Designing a minibinder for an archaeal formiminotransferase subdomain

The surface this binder covers combines exposed strand edges, nonpolar helix faces and neighboring loops. It belongs to a formiminotransferase N-terminal subdomain domain-containing protein from a Candidatus Poseidoniales archaeon.

Target: MTSPLVECVPNISEGRDLATIEAIVDAVRSTDGCTVLGVEPDADYHRTVITFAGPPESVVEGAIALIEASVAMLDMRQHSGEHPRLGVVDVCPFIPLRDVSMEACADMARTVVARLAERGDIPLFPVRCCSVVR

Starting binder: SRREEIRKWLKYVAKEILKTLRRVLKLQGYSDEEIDEVVEKTREQLEGVKEELVDAMENSRVIVLVEVEVKGLPPLFIPVFHFGQ

Backbone model:
């Protein structure tokens, strides 16, 4: 028996304060079914790439937990610093690894976006790219 | 300037979007040549909307949902979160 497996690769706008990074990663670790696979800080870009995986429902909750923790800890309106933090969380892709369709990952992305947009009353800007392969 | 910082951020974001696209296409069994073609076309389209995104991000928080349609596949959706001011 195999279980569905989705990978999520959020980028957060903190690459230097390791204690803050670990606190944000702990939001994912505390989400049932999520396994953290990597934490890759980059002090030069001031970003950390976090990789985690699990069943689809767990990964949705883990992504929301990470994004909410990141907003709480990295809110740029409350921080002074050398460089503004744009994004707080940047790209947050969902990648089908095993027994999960691309449609399911699209639904996961839409679910996370809808919950966060509704909570924050944040407008959605759609971008559509059409690439043809023979 | 603030617009220049947003452009730098979007350049980083675009690289991450294209990296994700490449990885998904690899998992779906596309050849490197097919992947390169799709990635380059997508890069051009992202560049084409860059100034519109800068306009939207300069004055407001926004969630960007990038949909990449590749013939023969369901669309790939990649969310991007701009919670800064």
């Amino acid at each position: 028996m195999t279980s569905p497996l989705v990978e999520c690769v959020p980028n957060i706008s903190e690459g230097r304060d390791l204690a803050t990074i670990e606190a944000i990663v702990d939001a994912v670790r505390s989400t049932d079914g999520c396994t953290v696979l990597g934490v890759e800080p980059d002090a030069d870009y001031h970003r950390t790439v976090i990789t985690f995986a699990g069943p689809p429902e767990s990964v949705v909750e883990g992504a929301i937990a990470l994004i909410e923790a990141s907003v709480a800890m990295l809110d740029m309106r409350q921080h002074s610093g050398e460089h503004p933090r744009l994004g707080v969380v940047d790209v947050c892709p969902f990648i089908p690894l095993r027994d999960v369709s691309m449609e399911a990952c699209a639904d996961m992305a839409r679910t996370v976006v809808a919950r966060l947009a509704e909570r924050g009353d944040i407008p959605l800007f759609p971008v559509r790219c059409c690439s043809v392969v023979r | 300037s603030r617009r220049e910082e947003i452009r730098k951020w979007l350049k980083y974001v675009a690289k991450e979007i294209l990296k994700t696209l490449r990885r998904v296409l690899k998992l779906q069994g596309y050849s490197d040549e097919e992947i390169d073609e799709v990635v380059e076309k997508t890069r051009e389209q992202l560049e084409g909307v860059k100034e519109e995104l800068v306009d939207a991000m300069e004055n407001s928080r926004v969630i960007v949902l990038v949909e990449v349609e590749v013939k023969g596949l369901p669309p790939l959706f990649i969310p991007v979160f701009h919670f800064g001011q």

The 85-residue binder meets this surface with two helices and two strands. All structures and binding outcomes here are computed, not measured. Each variant is built on and compared with the incumbent, the best design so far. Target residues are labelled as such; all others are the binder's.

1. Q: What happens when the first helix takes Arg23 to Tyr and Gln28 to Arg?

A: The variant ranks about level with the incumbent and is set aside. Tyr23 replaces a salt bridge to target Glu7 with a hydrogen bond and packs against target Ile95, which may compensate for the missing charge. Arg28 lies against target Met102, as the glutamine does.

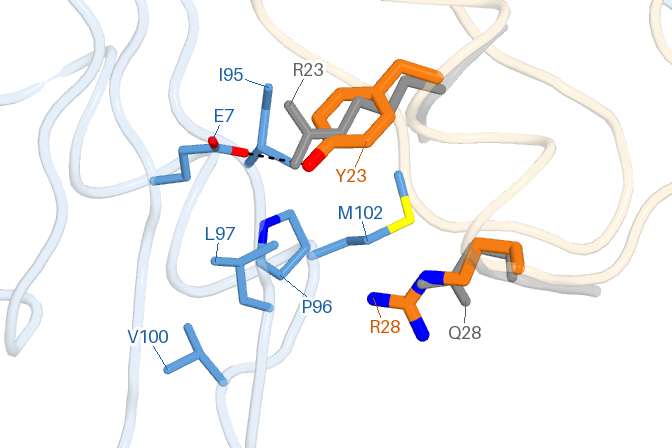
Arg23 to Tyr and Gln28 to Arg near target Glu7, Ile95 and Met102, with old side chains gray, new ones orange and target residues blue. In every panel, a dashed line is a polar contact in that particular model; only those that persist from model to model count as bonds in the text.

2. Q: How does Val62 to Leu in the first strand fare with Gln85 to Phe at the C-terminus?

A: The modelled interaction is essentially unchanged, so the incumbent stays. The longer Leu62 reaches target Pro123 as well as target Phe125, to no evident benefit. Neither side chain at position 85 settles against the target.

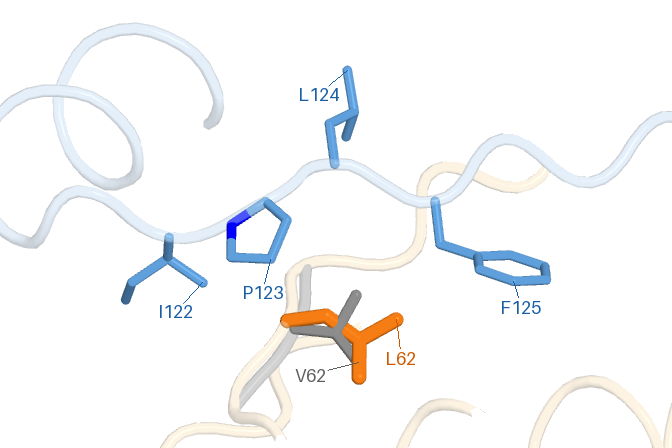
Val62 to Leu beside target Pro123 and Phe125.

3. Q: What follows from Gln45 to Ser in the second helix and Pro79 to Phe in the second strand?

A: A large predicted loss rules the pair out. The shorter Ser45 gives up glutamine's hydrogen bond to the backbone of target Cys130. Phe79 keeps proline's contacts with target Cys92, Ala109 and Val113 and adds target Phe94 and Val112, but Ile63 and Glu67 lose packing elsewhere. The bulky ring may pry the interface apart, though the missing hydrogen bond could also be responsible.

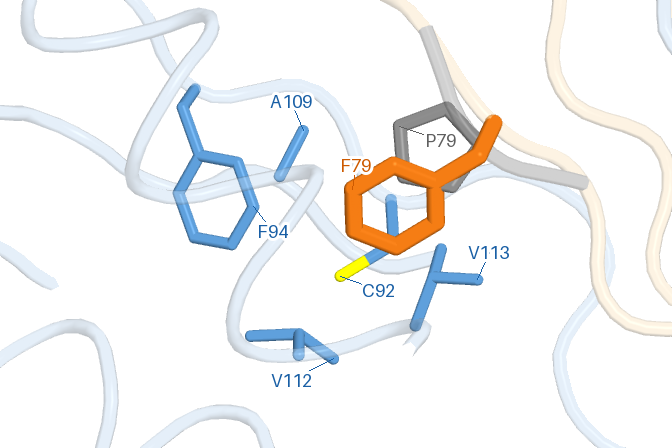
Pro79 to Phe among target Cys92, Phe94, Ala109, Val112 and Val113.

4. Q: What do Glu37 to Arg and Thr42 to Ile in the second helix do alongside Phe77 to Ala in the second strand?

A: The variant outperforms the incumbent in silico, and all three changes carry forward. Where glutamate only grazes the target, Arg37 hydrogen-bonds to the backbone of target Val133. The nonpolar Ile42 extends threonine's packing from target Cys129 to Cys130. Ala77 still touches target Ala106 with much less bulk, and Glu67 gains a salt bridge to target Arg110. The fit may be closer overall, but no single change can be credited.

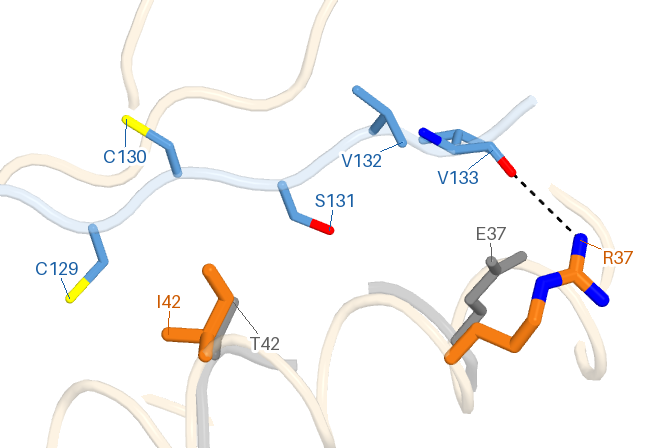
Thr42 to Ile and Glu37 to Arg along target Cys129 through Val133.

5. Q: What is the effect of Arg23 to Met, with Arg61 to His in the loop before the first strand?

A: The modelled interaction gets weaker, and both changes are dropped. Met23 still packs against target Ile95 but cannot form arginine's salt bridge with target Glu7, a plausible cause. His61 rests on target Ile122, which arginine only brushes, while Phe83 loses some of its contacts.

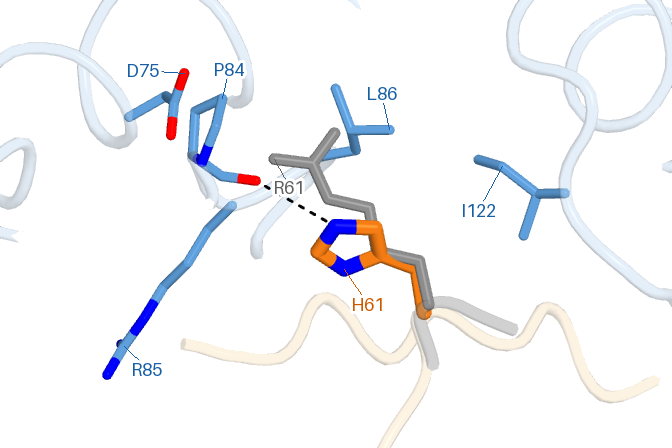
Arg61 to His near target Asp75 and Ile122.

6. Q: How does the design respond to Pro74 to Arg in the loop between the strands and Phe81 to Leu in the second strand?

A: It ranks worse, leaving the incumbent in place. Arg74 trades proline's packing on target Met102 and Glu103 for a salt bridge with the latter, but brings its positive charge near target Arg110. The smaller Leu81 retains target Ile67, Val89 and Leu116, yet loses target Cys92 and a backbone hydrogen bond to target Asp90. Repulsion, poorer filling or both could explain the result.

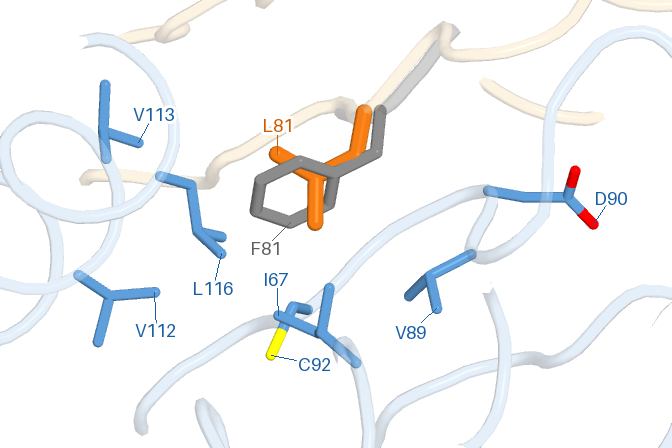
Phe81 to Leu among target Ile67, Val89, Asp90, Cys92 and Leu116.

7. Q: What comes of Lys15 to Glu and Glu16 to Gln in the first helix?

A: There is no clear predicted gain or loss, and neither is kept. Lys15 only skims target Tyr45, so little is at stake when glutamate makes no lasting contact. Gln16 stays against target Val91 without the hydrogen bond to target Asn11, suggesting that this bond is dispensable.

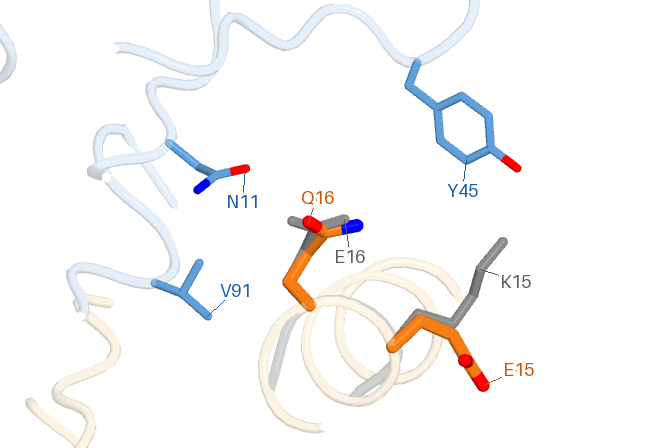
Glu16 to Gln and Lys15 to Glu near target Asn11, Tyr45 and Val91.

8. Q: Where does Ile17 to Phe in the first helix, combined with Arg61 to Asn, rank?

A: It ranks below the incumbent and is discarded. Both positions have only glancing contacts before and after, 17 with target Val91 and 61 with target Ile122 and Pro123. However, Tyr12 loses its hydrogen bond to target Asn11 and Glu16 leaves target Val91. The larger ring may shift the helix, an indirect and uncertain explanation.

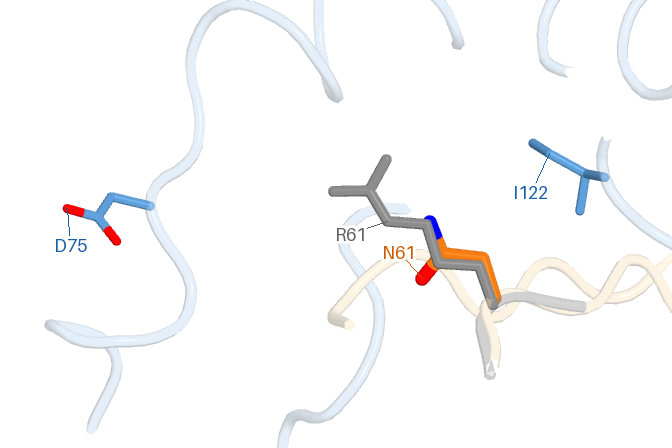
Arg61 to Asn near target Asp75 and Ile122.

9. Q: What results from Leu27 to Phe in the first helix and Leu76 to Ile in the second strand?

A: The ranking hardly moves, and the incumbent stands. Both leucines touch the target only lightly. Phe27 now packs against target Leu97 and Ile76 against target Met102, but these nonpolar additions bring no net advantage.

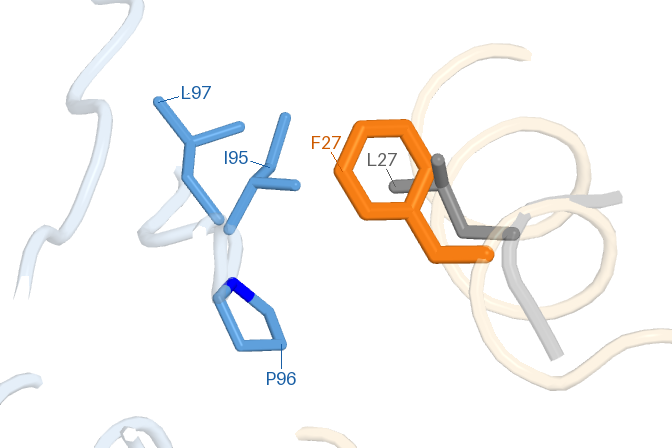
Leu27 to Phe beside target Ile95, Pro96 and Leu97.

10. Q: How do Tyr12 to His in the first helix and Ile42 to Phe perform together?

A: They underperform in silico and are not retained. Tyr12 hydrogen-bonds to target Asn11 and packs against target Tyr45, Arg47 and Asp90; the shorter histidine engages only target Arg47, albeit with a hydrogen bond. Phe42 loses target Cys130, and nearby Leu46 leaves target Cys129. Histidine may reach too little of its site, or phenylalanine may crowd its own.

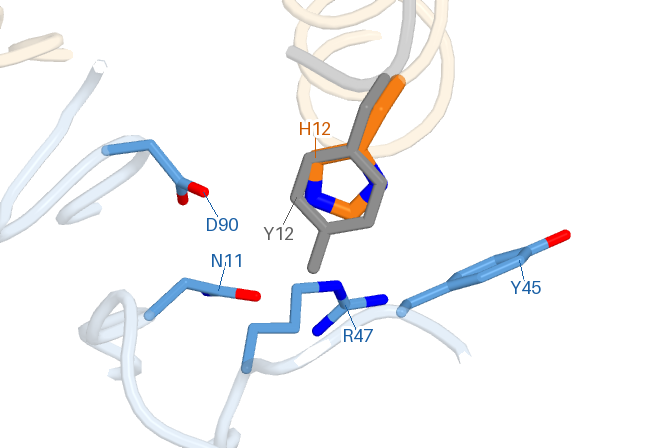
Tyr12 to His near target Asn11, Tyr45, Arg47 and Asp90.

11. Q: What about Tyr30 to Phe between the helices, Ile42 to Thr, and His82 to Phe in the second strand?

A: The variant roughly ties with the incumbent, which remains. Phe30 touches target Val133 without needing a hydroxyl. Phe82 still packs on target Leu86 but cannot hydrogen-bond to its backbone as histidine does. Thr42 keeps target Cys129 and gives up target Cys130, hinting that isoleucine alone does not account for the gain in variant 4.

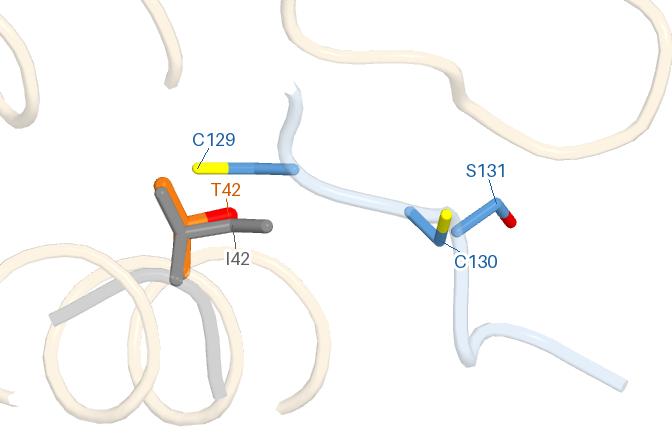
Ile42 to Thr beside target Cys129, Cys130 and Ser131.

12. Q: What happens with Glu5 to Phe in the first helix, Leu76 to Glu, and Phe83 to Gly in the C-terminal loop?

A: The variant ranks far worse and is rejected. No reliable bound arrangement emerges, so only the old contacts offer clues. Glu5 is marginal, whereas Phe83 packs among target Ile67, Val71, Val88 and Ile122, a patch glycine cannot fill. Glu76 would also put a charge near the nonpolar target Phe94 and Met102. Either could be costly.

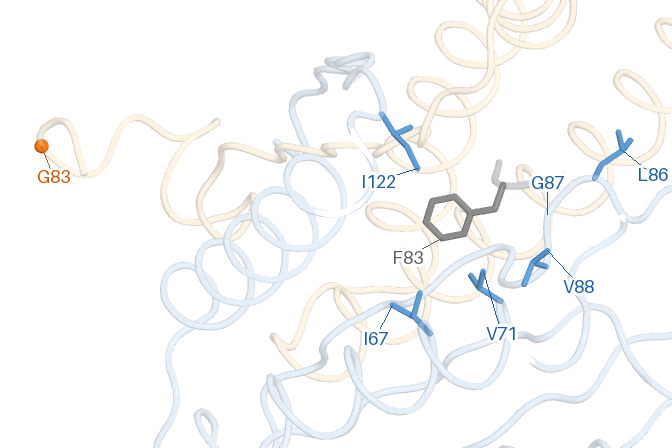
Phe83 to Gly near target Ile67, Val71, Val88 and Ile122, with the variant laid onto the incumbent's pose.

13. Q: How does Arg37 to Glu fare with Leu65 to Phe in the first strand and Gly84 to Ser near the C-terminus?

A: The modelled interaction holds about steady, and nothing is adopted. Glu37 forfeits the hydrogen bond to target Val133, while position 84 exchanges a backbone bond to target Leu86 for a bond to the backbone of target Arg85. Phe65 preserves the strand pairing and adds packing on target Ala109, Arg110, Val113 and Leu124. Ile63, Val66 and Pro79 each lose a contact, so gains and losses may cancel.

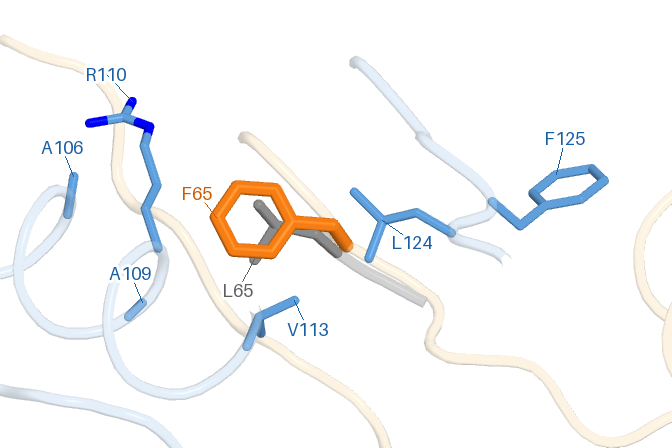
Leu65 to Phe among target Ala109, Arg110, Val113 and Leu124.

14. Q: What do Arg23 to Lys and Arg61 to Glu do?

A: Predicted binding is much the same, so the incumbent continues. Lys23 keeps both the salt bridge to target Glu7 and the packing on target Ile95. Glu61 stays at the fringe of target Ile122 and Pro123. Tolerance of this charge reversal suggests that the losses in variants 5 and 8 owe more to their other changes.

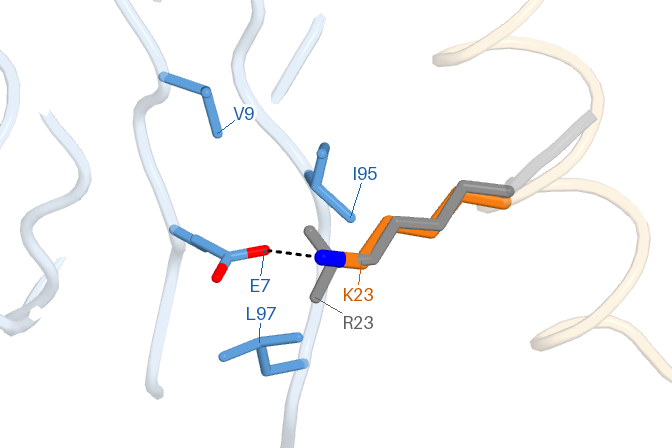
Arg23 to Lys near target Glu7 and Ile95.

15. Q: What follows from Val68 to Ile in the first strand and Phe83 to Leu?

A: The pair gives a predicted gain and joins the incumbent. Ile68, like valine, only brushes target Cys129. Leu83 keeps target Val71 and Ile122, releases target Ile67 and Val88, and shifts its backbone hydrogen bond from target Leu86 to Gly87. Leucine may seat the loop more comfortably, or isoleucine may improve the binder's own packing; the contacts do not settle it.

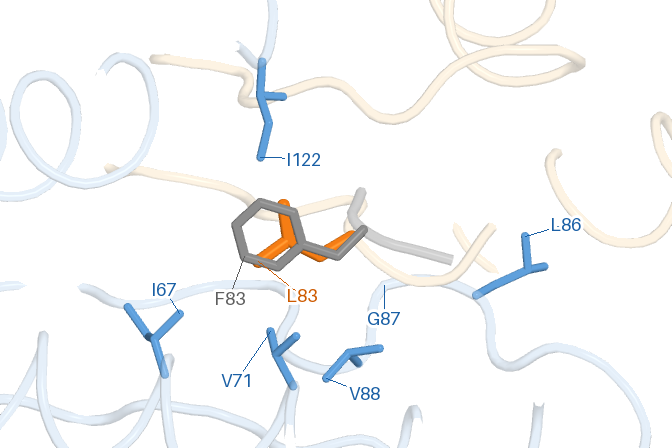
Phe83 to Leu near target Val71, Leu86, Gly87 and Ile122.

16. Q: How do Arg23 to Asn and Leu27 to Ile affect the design?

A: The result is a predicted loss, and the incumbent is kept. Ile27 gives up only faint contact with target Ile95 and Pro96, but the short Asn23 loses both target Glu7 and Ile95. A pattern emerges: variants whose residue 23 bonds to target Glu7 (Tyr, Lys) hold level, while the others (Met, Asn) fall back, although each carries a second change.

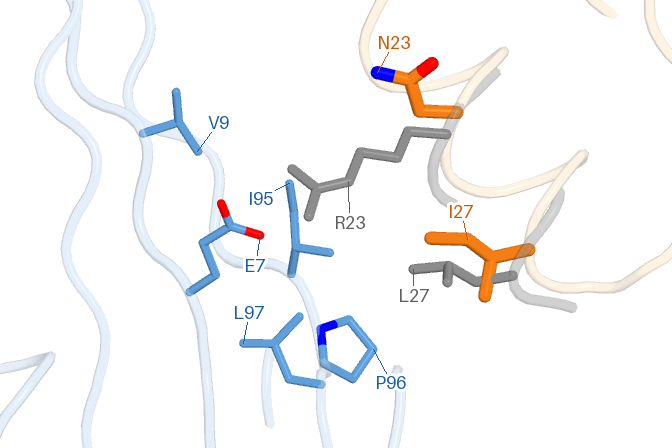
Arg23 to Asn and Leu27 to Ile near target Glu7, Ile95 and Pro96.

17. Q: What is the effect of Arg2 to Ala in the first helix and Glu69 to His in the first strand?

A: The variant performs comparably in silico and is not taken up. Ala2 loses only a slight touch on target Leu86. His69 adds packing against target Arg128 and keeps the backbone hydrogen bonds to target Cys129 and Ser131, which probably matter more than the side chain.

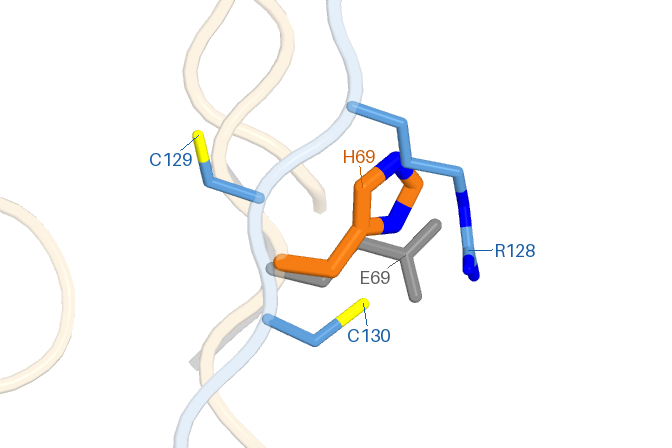
Glu69 to His beside target Arg128, Cys129 and Cys130.

The best design overall is variant 15, carrying Glu37 to Arg, Thr42 to Ile, Val68 to Ile, Phe77 to Ala and Phe83 to Leu. It ranks far better than the start, with a confidently predicted interface.

Final binder: SRREEIRKWLKYVAKEILKTLRRVLKLQGYSDEEIDRVVEKIREQLEGVKEELVDAMENSRVIVLVEIEVKGLPPLAIPVFHLGQ

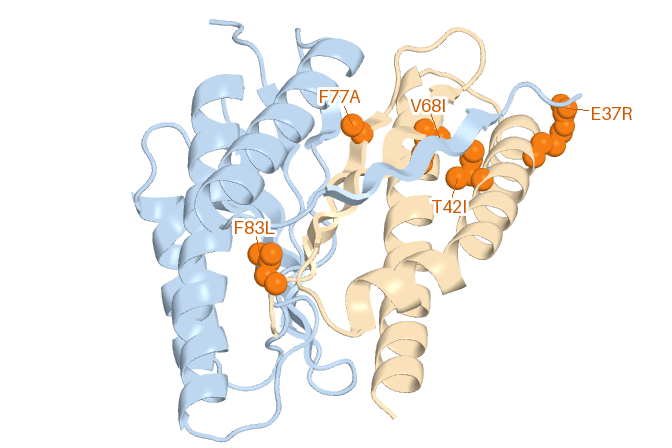
The final complex, with the target pale blue, the binder pale orange and side chains that differ from the start as orange spheres.

The predictions favor a binder that pairs with two target strands: positions 63, 65, 67 and 69 along target Pro123 to Ser131, and positions 79 and 81 against target Cys92 and Asp90. Nonpolar side chains fill in around this backbone, with Ile63 and Phe81 against target Leu116, compact Pro79 and Ala77 against target Ala109 and Ala106, and Leu83 against target Val71 and Ile122. The helices add Trp9 on target Leu86, Leu53 on target Phe125, and a modest, branched residue at 42 on target Cys129.

Among polar contacts, the predictions favor a long hydrogen-bond donor at 23 for target Glu7. The best design also keeps Tyr12 for target Asn11, Gln45 for the backbone of target Cys130, and Glu67 for target Arg110.

Since changes come in groups, the cautions are inferences: avoid bulky rings at 17, 42 and 79, shrinking 12, 45 or 81, glycine at 83, positive charge at 74 and negative charge at 76. Extra contacts alone do not ensure stronger predicted binding.